One tyrosine stands out on the face of the target considered here: it is the only aromatic side chain in a patch otherwise made of aliphatic, basic and acidic residues. The target is the melibiose operon regulatory protein from Eubacteriales, a bacterial transcription regulator, and the sequence used may be one domain of it.

Target: MSKSYFLRLFRRYMGTTPYNYLVNFRITQAKELLVLTDHSVSEIAQKVGFGDASNFSTRFAKATGQSPLQYRKSALKPVEGAR

The tyrosine is Tyr71. It shares a helical surface with Glu32, Leu34, Val35, Leu36, Arg72, Lys73, Ala75 and Leu76, and loops add Thr37, Asp38, Lys77, Pro78 and Val79. A binder therefore meets greasy ground with charges of both signs around it. The structures are computed models, and better or worse here reflects a predicted interface, never a measured affinity.

The binder was a nanobody, numbered straight along its chain rather than by an antibody scheme.

Starting binder: EVQLVESGGGLVQAGESLRLSCAASGSTSSIAIMGWYRQPPGKQREGVAAITSDGLRAYAESVKGRFAISKANAKNTVYLQMNSLRPEDTAVYYCKVRNADTSYWGQGTQVTVSS

This is the structural model for those sequences.
């Protein structure tokens, strides 16, 4: 299968590029690890394939609107006005 | 203060299913994450599945497609449906609930899967 044909098929069926799909997959994996584990941001970056924590944090913030630590903490924030 | 009551563990054969439950009581309005961790014999405790108050369901890679987490909000109860069990799933399973700064752990329930 030629690279060009593969890219056309991928975009047609997936609605995005393989690169963007991979980045989104890695971000989804990072969210799971941030919730399930106490791994450091650096450890998570390596586990999901981002190479370093700075690049991971930048990409994570672009995708989610929050830093990895903010995401981990905001999932735990109490709701104001408990009944 | 949050109190946790776990149930559903036991001894089963490989390929069978179990359903764990964990009921939270006390000051539960601030709980954002409920989940399950396990400690296999001679190994460190590891995360299995978690559910957040906004509906994110996270799973360890080793259990995806076999385990399903769910939550009954009216009962403050989290469930773990464990299908297609394997001997390597043998562990003490702990319920964990988290608010912003505090985690609460259950007593643990033994799950043993024989081949």

The model could not place this starting binder reliably on the target, so the earliest swaps had no trustworthy contacts to explain them.

The first candidate put isoleucine in place of Leu56, in CDR2 of the binder. Once that swap was introduced, the predicted interaction with the target weakened relative to the running best, which stayed as it was. Neither version had a dependable placement. The two side chains are equally greasy and differ only in where they branch, and the contacts don't explain the drop.

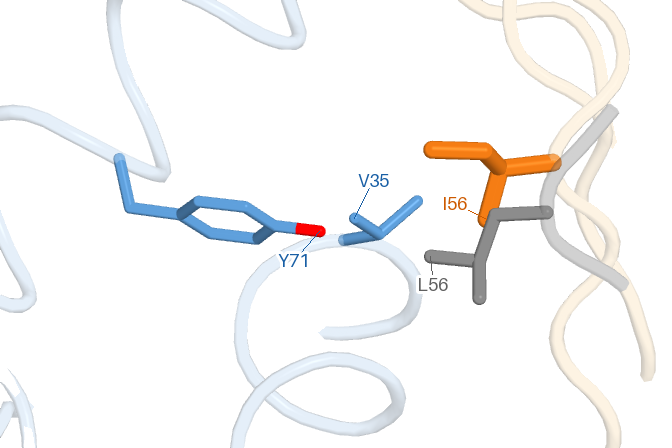
Isoleucine in place of Leu56, with the old side chain in gray, the new one in orange, and the target's Val35 and Tyr71 in blue. These views use one predicted model apiece and draw its polar contacts as dashes; only those that persist from model to model count as bonds in the text.

The next candidate had leucine in place of Ser29, in CDR1. As for this swap, the binder was predicted to end up binding worse, and the running best was kept. The change traded a small polar side chain for a larger greasy one, but again neither version was placed reliably, so the cause stays open.

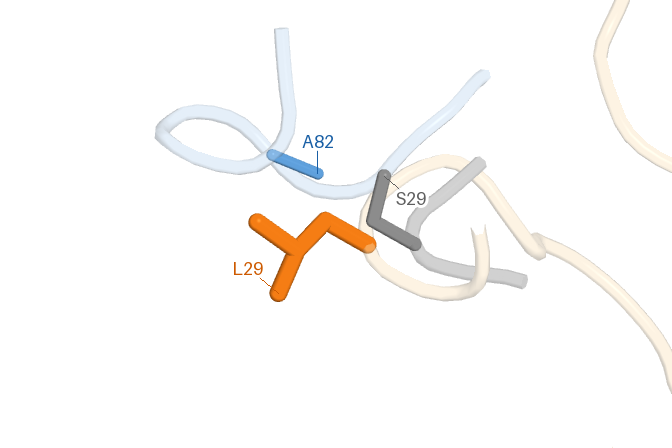
Leucine in place of Ser29, with the target's Ala82 drawn.

Also in CDR1, a candidate carried aspartate in place of Ala32. The predicted call was worse, and the running best did not change. The swap brought a negative charge and extra size to a position that had held only a methyl group. Without a trustworthy placement, there was no telling which of those mattered.

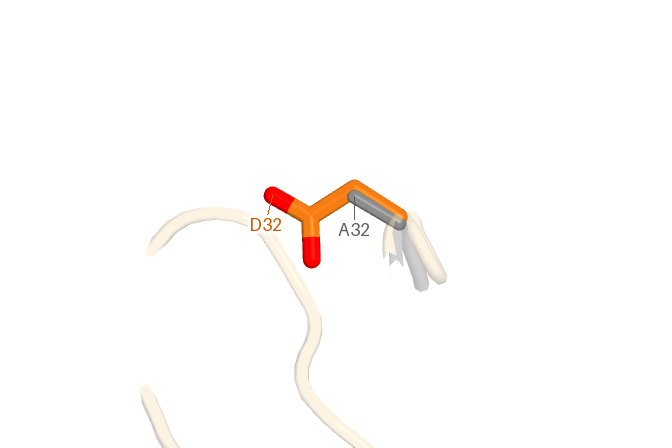
Aspartate in place of Ala32, with the old binder laid onto the new pose and no target residue close enough to draw.

Attention then moved to CDR2, with arginine in place of Ser53. Once it was introduced, the predicted interaction persisted about unaltered, and the running best was retained. The arginine did lie against the target's Pro78 and Val79 in the model, whereas Ser53 had no reliable contacts to compare. Touching the target evidently wasn't enough for a predicted gain.

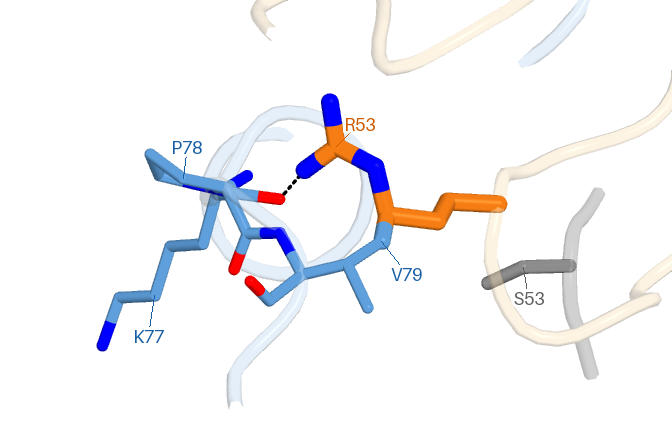
Arginine in place of Ser53, with the target's Lys77, Pro78 and Val79 drawn.

In CDR3, a candidate had glutamate in place of Ala100. As for this swap, the binder was predicted to end up binding better, and it became the new running best. Glu100 itself made no lasting contact with the target, so the contacts don't explain the gain. The practical difference was that the binder could now be placed, and later swaps could be read against real modelled contacts.

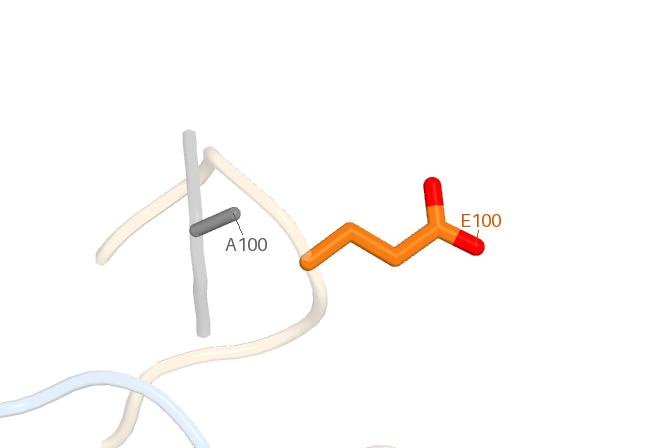
Glutamate in place of Ala100, with the old binder laid onto the new pose and no target residue close enough to draw.

With Glu100 carried forward, the next candidate had histidine in place of Ala58, in CDR2. The predicted call was far worse, and the running best stood. Ala58 had rested against the target's Glu32 and Leu36, and with histidine the reliable placement was gone. A likely reason is size: the ring is much bulkier than the methyl group that had fitted there.

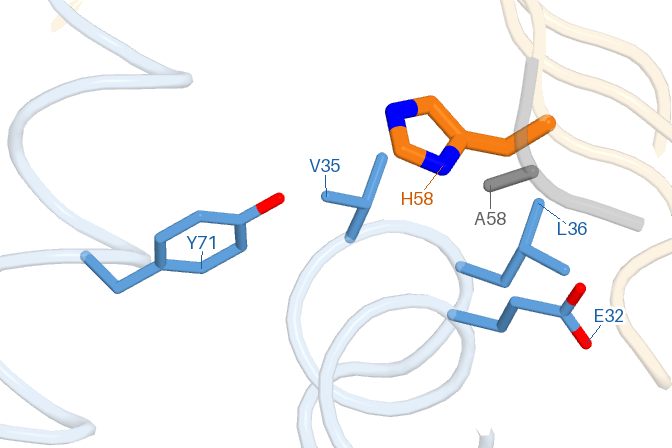
Histidine in place of Ala58, with the target's Glu32, Val35, Leu36 and Tyr71 drawn.

Another CDR2 candidate had isoleucine in place of Thr52. Once it was introduced, the predicted interaction weakened, and the running best remained. Thr52 had lain against the target's Val35 and Ala75, both greasy, so a greasier side chain might have looked welcome. Instead the placement became unreliable, and the old contacts alone don't say why.

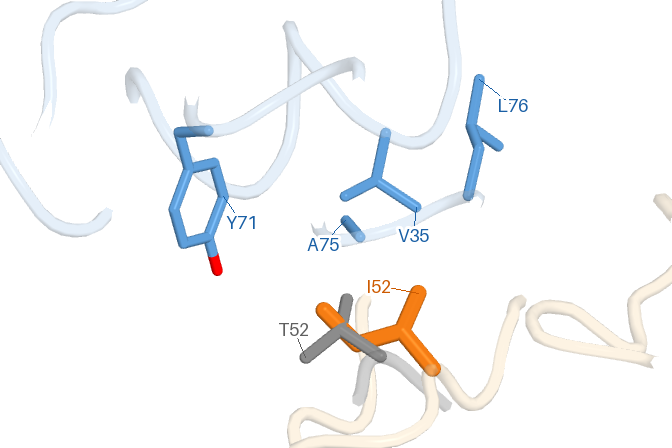
Isoleucine in place of Thr52, with the target's Val35, Tyr71, Ala75 and Leu76 drawn.

Position 53 came up again, this time with aspartate in place of Ser53. As for this swap, the binder was predicted to end up binding worse, and the running best was kept. The side chain of Ser53 had hydrogen-bonded to the backbone of the target's Ser74 and Ala75, and its own backbone had bonded to that of Ala75. None of this could be relied on with aspartate. Probably the small neutral hydroxyl suited this spot better than a charged group.

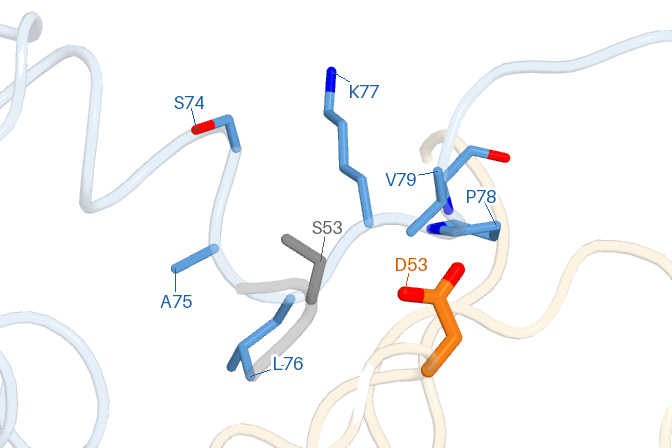
Aspartate in place of Ser53, with the variant laid onto the earlier design's pose and the target's Ser74, Ala75, Leu76, Lys77, Pro78 and Val79 drawn.

One candidate made two swaps together: tyrosine in place of Arg57, in CDR2, and isoleucine in place of Arg98, in CDR3. The predicted call was far worse, and the running best did not move. Arg57 had only grazed the target's Glu32, while Arg98 had lain along Lys77. Both contacts lost their reliable placement. Two positive charges went at once, which may have hurt near an acidic residue such as Glu32, but the pair can't be split to say which swap did the harm.

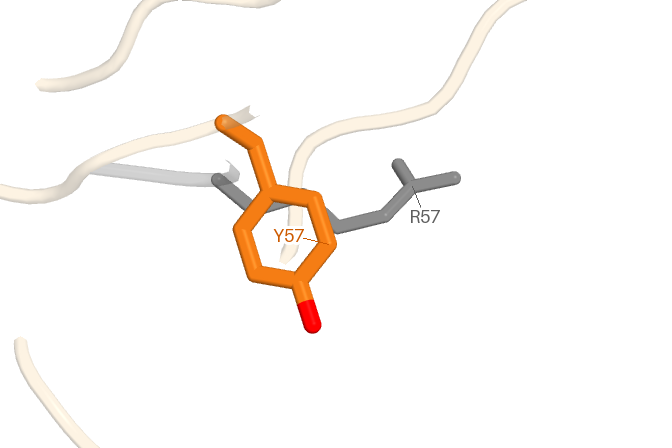
Tyrosine in place of Arg57, with the variant laid onto the earlier design's pose and no target residue close enough to draw.

Next came lysine in place of Ser53. Once it was introduced, the predicted interaction weakened, and the running best was retained. The same hydrogen bonds to the backbone of Ser74 and Ala75 were at stake, and they were no longer dependable. Since aspartate had also fallen short from this same starting point, the sign of the charge seems less important than losing the compact hydroxyl.

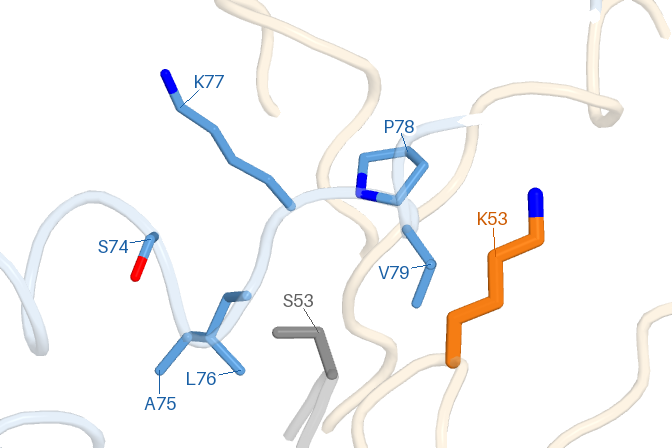
Lysine in place of Ser53, with the variant laid onto the earlier design's pose and the target's Ser74, Ala75, Leu76, Lys77, Pro78 and Val79 drawn.

A further CDR2 candidate had methionine in place of Ala50. As for this swap, the binder was predicted to end up binding far worse, and the running best stayed. Ala50 had made only light contact with the target's Leu36 and Leu76. Methionine is greasy enough for those neighbors, but it is much longer, and the likeliest trouble is a lack of room.

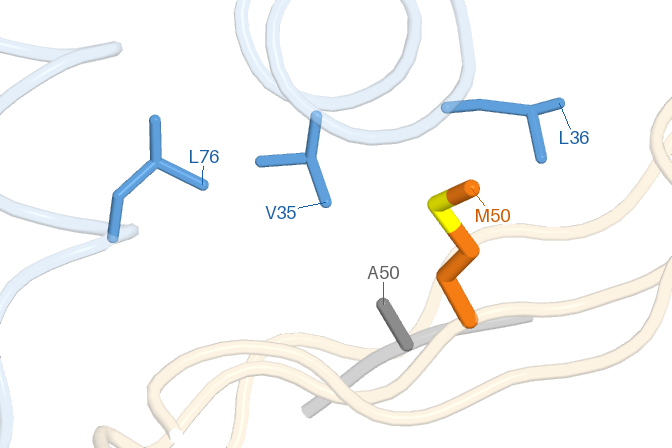
Methionine in place of Ala50, with the target's Val35, Leu36 and Leu76 drawn.

Two CDR2 swaps then came together: isoleucine in place of Asp54 and lysine in place of Ala58. The predicted call was far worse, and the running best held. Asp54 had formed a salt bridge with the target's Lys31 and a hydrogen bond to Tyr71, neither of which isoleucine can make. Ala58 had again been resting on Glu32 and Leu36. Either loss could have contributed, and the pair doesn't separate them.

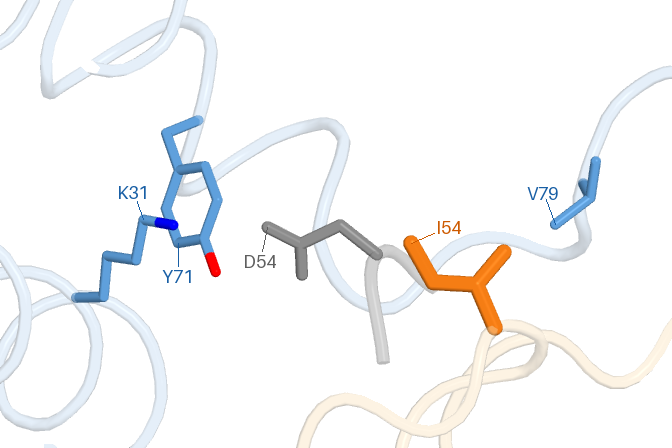
Isoleucine in place of Asp54, with the variant laid onto the earlier design's pose and the target's Lys31, Tyr71 and Val79 drawn.

Back in CDR1, a candidate had glycine in place of Ala32. Once it was introduced, the predicted interaction strengthened by a large margin, and this became the new running best. Ala32 had just brushed Pro78, while Gly32 lightly touched Ala75, Leu76, Lys77 and Pro78. The binder also settled differently: Ile33 now lay against Leu76, Ser53 met Pro78, and the side chain of Tyr37 bonded to the backbone of Leu36 instead of Val35. Some contacts of Thr52 and Ser53 with Ala75 were given up. Losing even a methyl group probably let this loop sit closer.

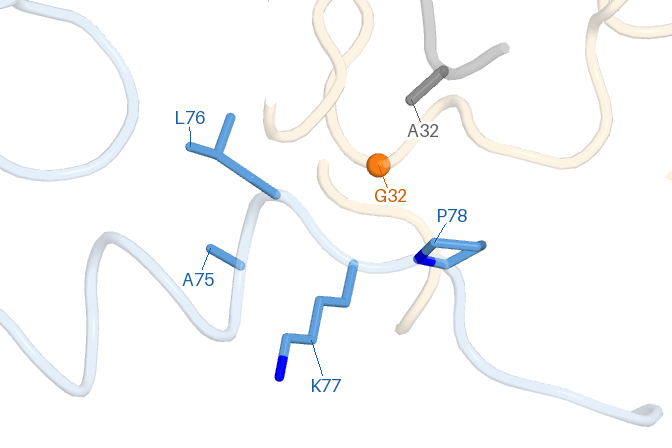
Glycine in place of Ala32, with the old binder laid onto the new pose and the target's Ala75, Leu76, Lys77 and Pro78 drawn.

Built on Gly32, the next candidate had tyrosine in place of Leu56. As for this swap, the binder was predicted to end up binding worse, and the running best was kept. Leu56 had rested on the target's Lys31 and Val35, and Tyr56 rested on the same two residues. The contacts therefore don't explain the drop.

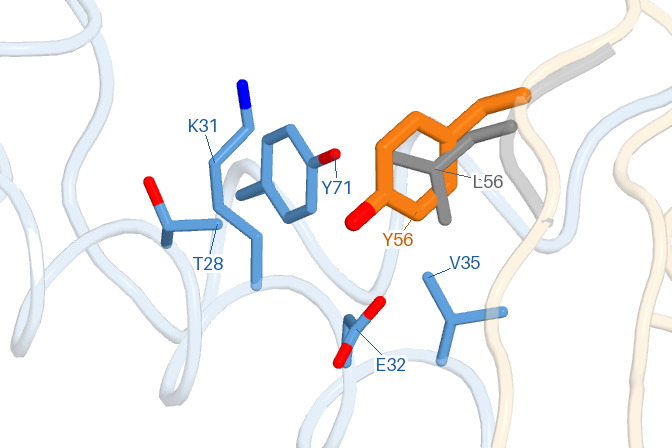
Tyrosine in place of Leu56, with the target's Thr28, Lys31, Glu32, Val35 and Tyr71 drawn.

Another pair followed: asparagine in place of Ile33, in CDR1, and lysine in place of Leu56, in CDR2. The predicted call was far worse, and the running best stood. Ile33 had been set among the target's Val35, Ala75 and Leu76, and Leu56 against Lys31 and Val35. Polar asparagine is a poor match for that greasy trio, and lysine brings a positive charge near Lys31. Both are plausible causes, but they were never tested apart.

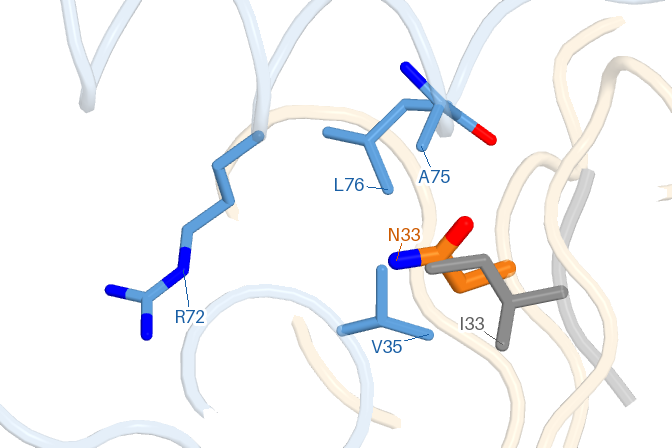
Asparagine in place of Ile33, with the target's Val35, Arg72, Ala75 and Leu76 drawn.

A single swap then revisited Asp54, with glycine in place of Asp54. Once it was introduced, the predicted interaction weakened greatly, and the running best remained. In the new placement Asp54 had lain against Val79, and Gly54 only skimmed it. Leu56 also let go of Lys31. Glycine has no side chain to offer, which probably accounts for part of the loss.

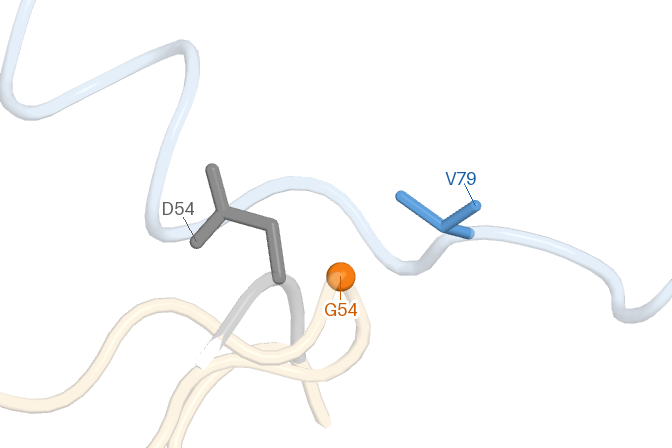
Glycine in place of Asp54, with the target's Val79 drawn.

Position 32 returned as well, with leucine in place of Gly32. As for this swap, the binder was predicted to end up binding far worse, and the running best was retained. Leu32 actually touched more, lying firmly on Leu76, Lys77 and Pro78, while Glu100 gained a salt bridge with Lys77. In exchange, Ser53 lost its contact with Pro78 and its hydrogen bond to the backbone of Val79, and Asp54 came off Val79. The leucine's bulk likely pushed CDR2 out of its better fit.

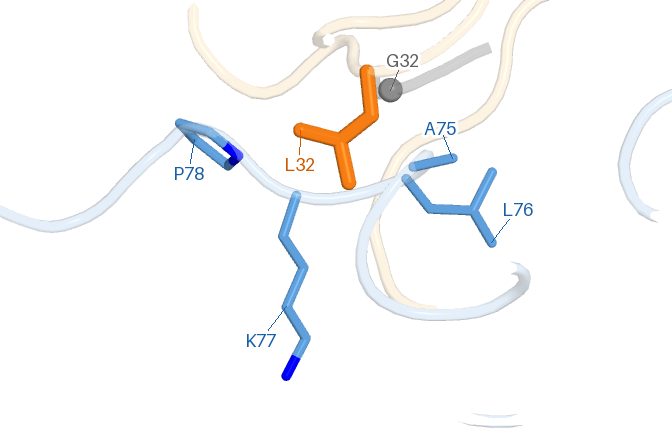
Leucine in place of Gly32, with the target's Ala75, Leu76, Lys77 and Pro78 drawn.

Next was glycine in place of Ser53. The predicted call was worse, and the running best did not change. Ser53 had touched Pro78 and Val79, and its side chain had hydrogen-bonded to the backbone of Val79. Gly53 kept only a faint touch on Val79, and Asp54 lost its hold there too. Glycine lacks the hydroxyl, so that bond could not survive.

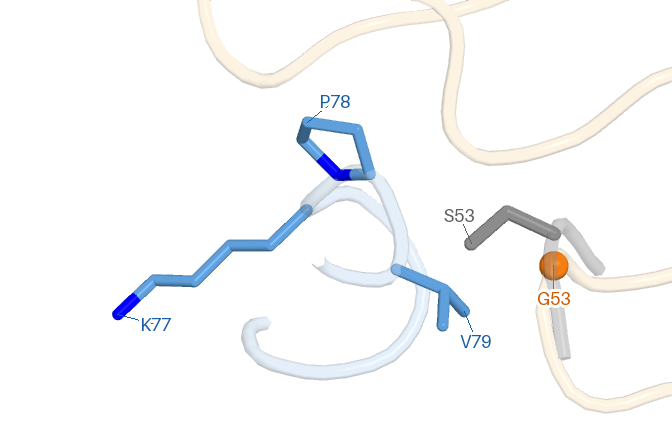
Glycine in place of Ser53, with the target's Lys77, Pro78 and Val79 drawn.

The next candidate paired two CDR3 swaps: threonine in place of Asn99 and arginine in place of Ser103. Once both were introduced, the predicted interaction strengthened, and this became the running best. Thr99 grazed Leu76 just as Asn99 had. Ser103 had made no lasting contact, whereas Arg103 formed a salt bridge with the target's Asp38. Lys96 joined in with a salt bridge of its own to Asp38, and Arg98 bonded to the backbone of Thr37. Some CDR2 contacts were lost, including Leu56 on Lys31. Opposite charges meeting at Asp38 are a natural explanation, though the two swaps were never tried separately.

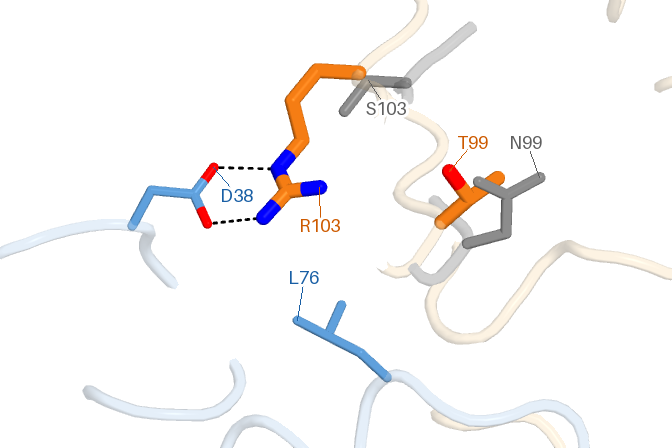
Arginine in place of Ser103 and threonine in place of Asn99, with the target's Asp38 and Leu76 drawn.

That candidate finished as the overall best, with Gly32, Thr99, Glu100 and Arg103 all carried in it. It was predicted to bind far better than the starting binder, and its modelled interface was moderately confident.

Final binder: EVQLVESGGGLVQAGESLRLSCAASGSTSSIGIMGWYRQPPGKQREGVAAITSDGLRAYAESVKGRFAISKANAKNTVYLQMNSLRPEDTAVYYCKVRTEDTRYWGQGTQVTVSS

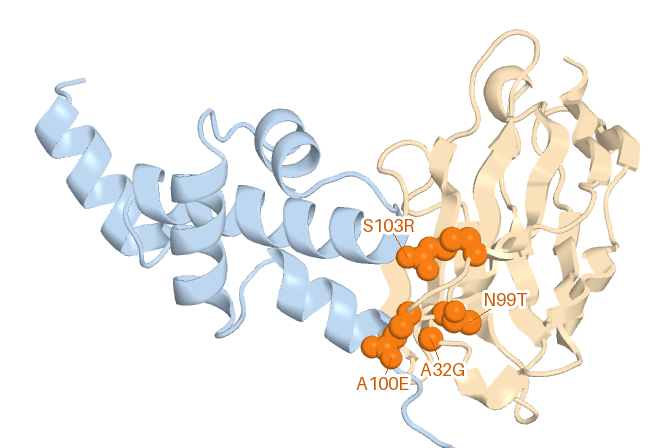
The whole final complex, with the target in pale blue, the binder in pale orange, and the side chains that differ from the start as orange spheres.

What does this target want from a binder? The predictions favor a snug, greasy center with charges placed around it. In CDR1, position 32 favored glycine: alanine was weaker, aspartate fell below alanine, and leucine fell far below glycine. Ile33 suited Val35, Ala75 and Leu76, though its only replacement was tested as part of a pair.

In CDR2, small side chains were favored at 50 and 58, facing Leu36 and, for Ala58, Glu32 and Val35 too. Methionine at 50 and histidine at 58 were both predicted to be far worse. Serine was the best choice seen at 53, where its hydroxyl reached the target's backbone; only arginine matched it, and that was before the binder could be placed. Asp54 was worth keeping, as were Thr52 and Leu56, although the contacts don't fully explain the last two.

In CDR3, the predictions favored basic side chains facing Asp38, as with Lys96, Arg98 and Arg103, with the caution that Arg103 arrived alongside Thr99. Arg98 also sat near the target's Arg72, a possible strain. Glu100 helped, and in the final model it lay against Leu76 and Lys77. Lys64 formed a salt bridge with Glu32 but was never varied. Above all, the predictions warn against adding bulk where the fit is already close, even when the larger side chain finds more to touch.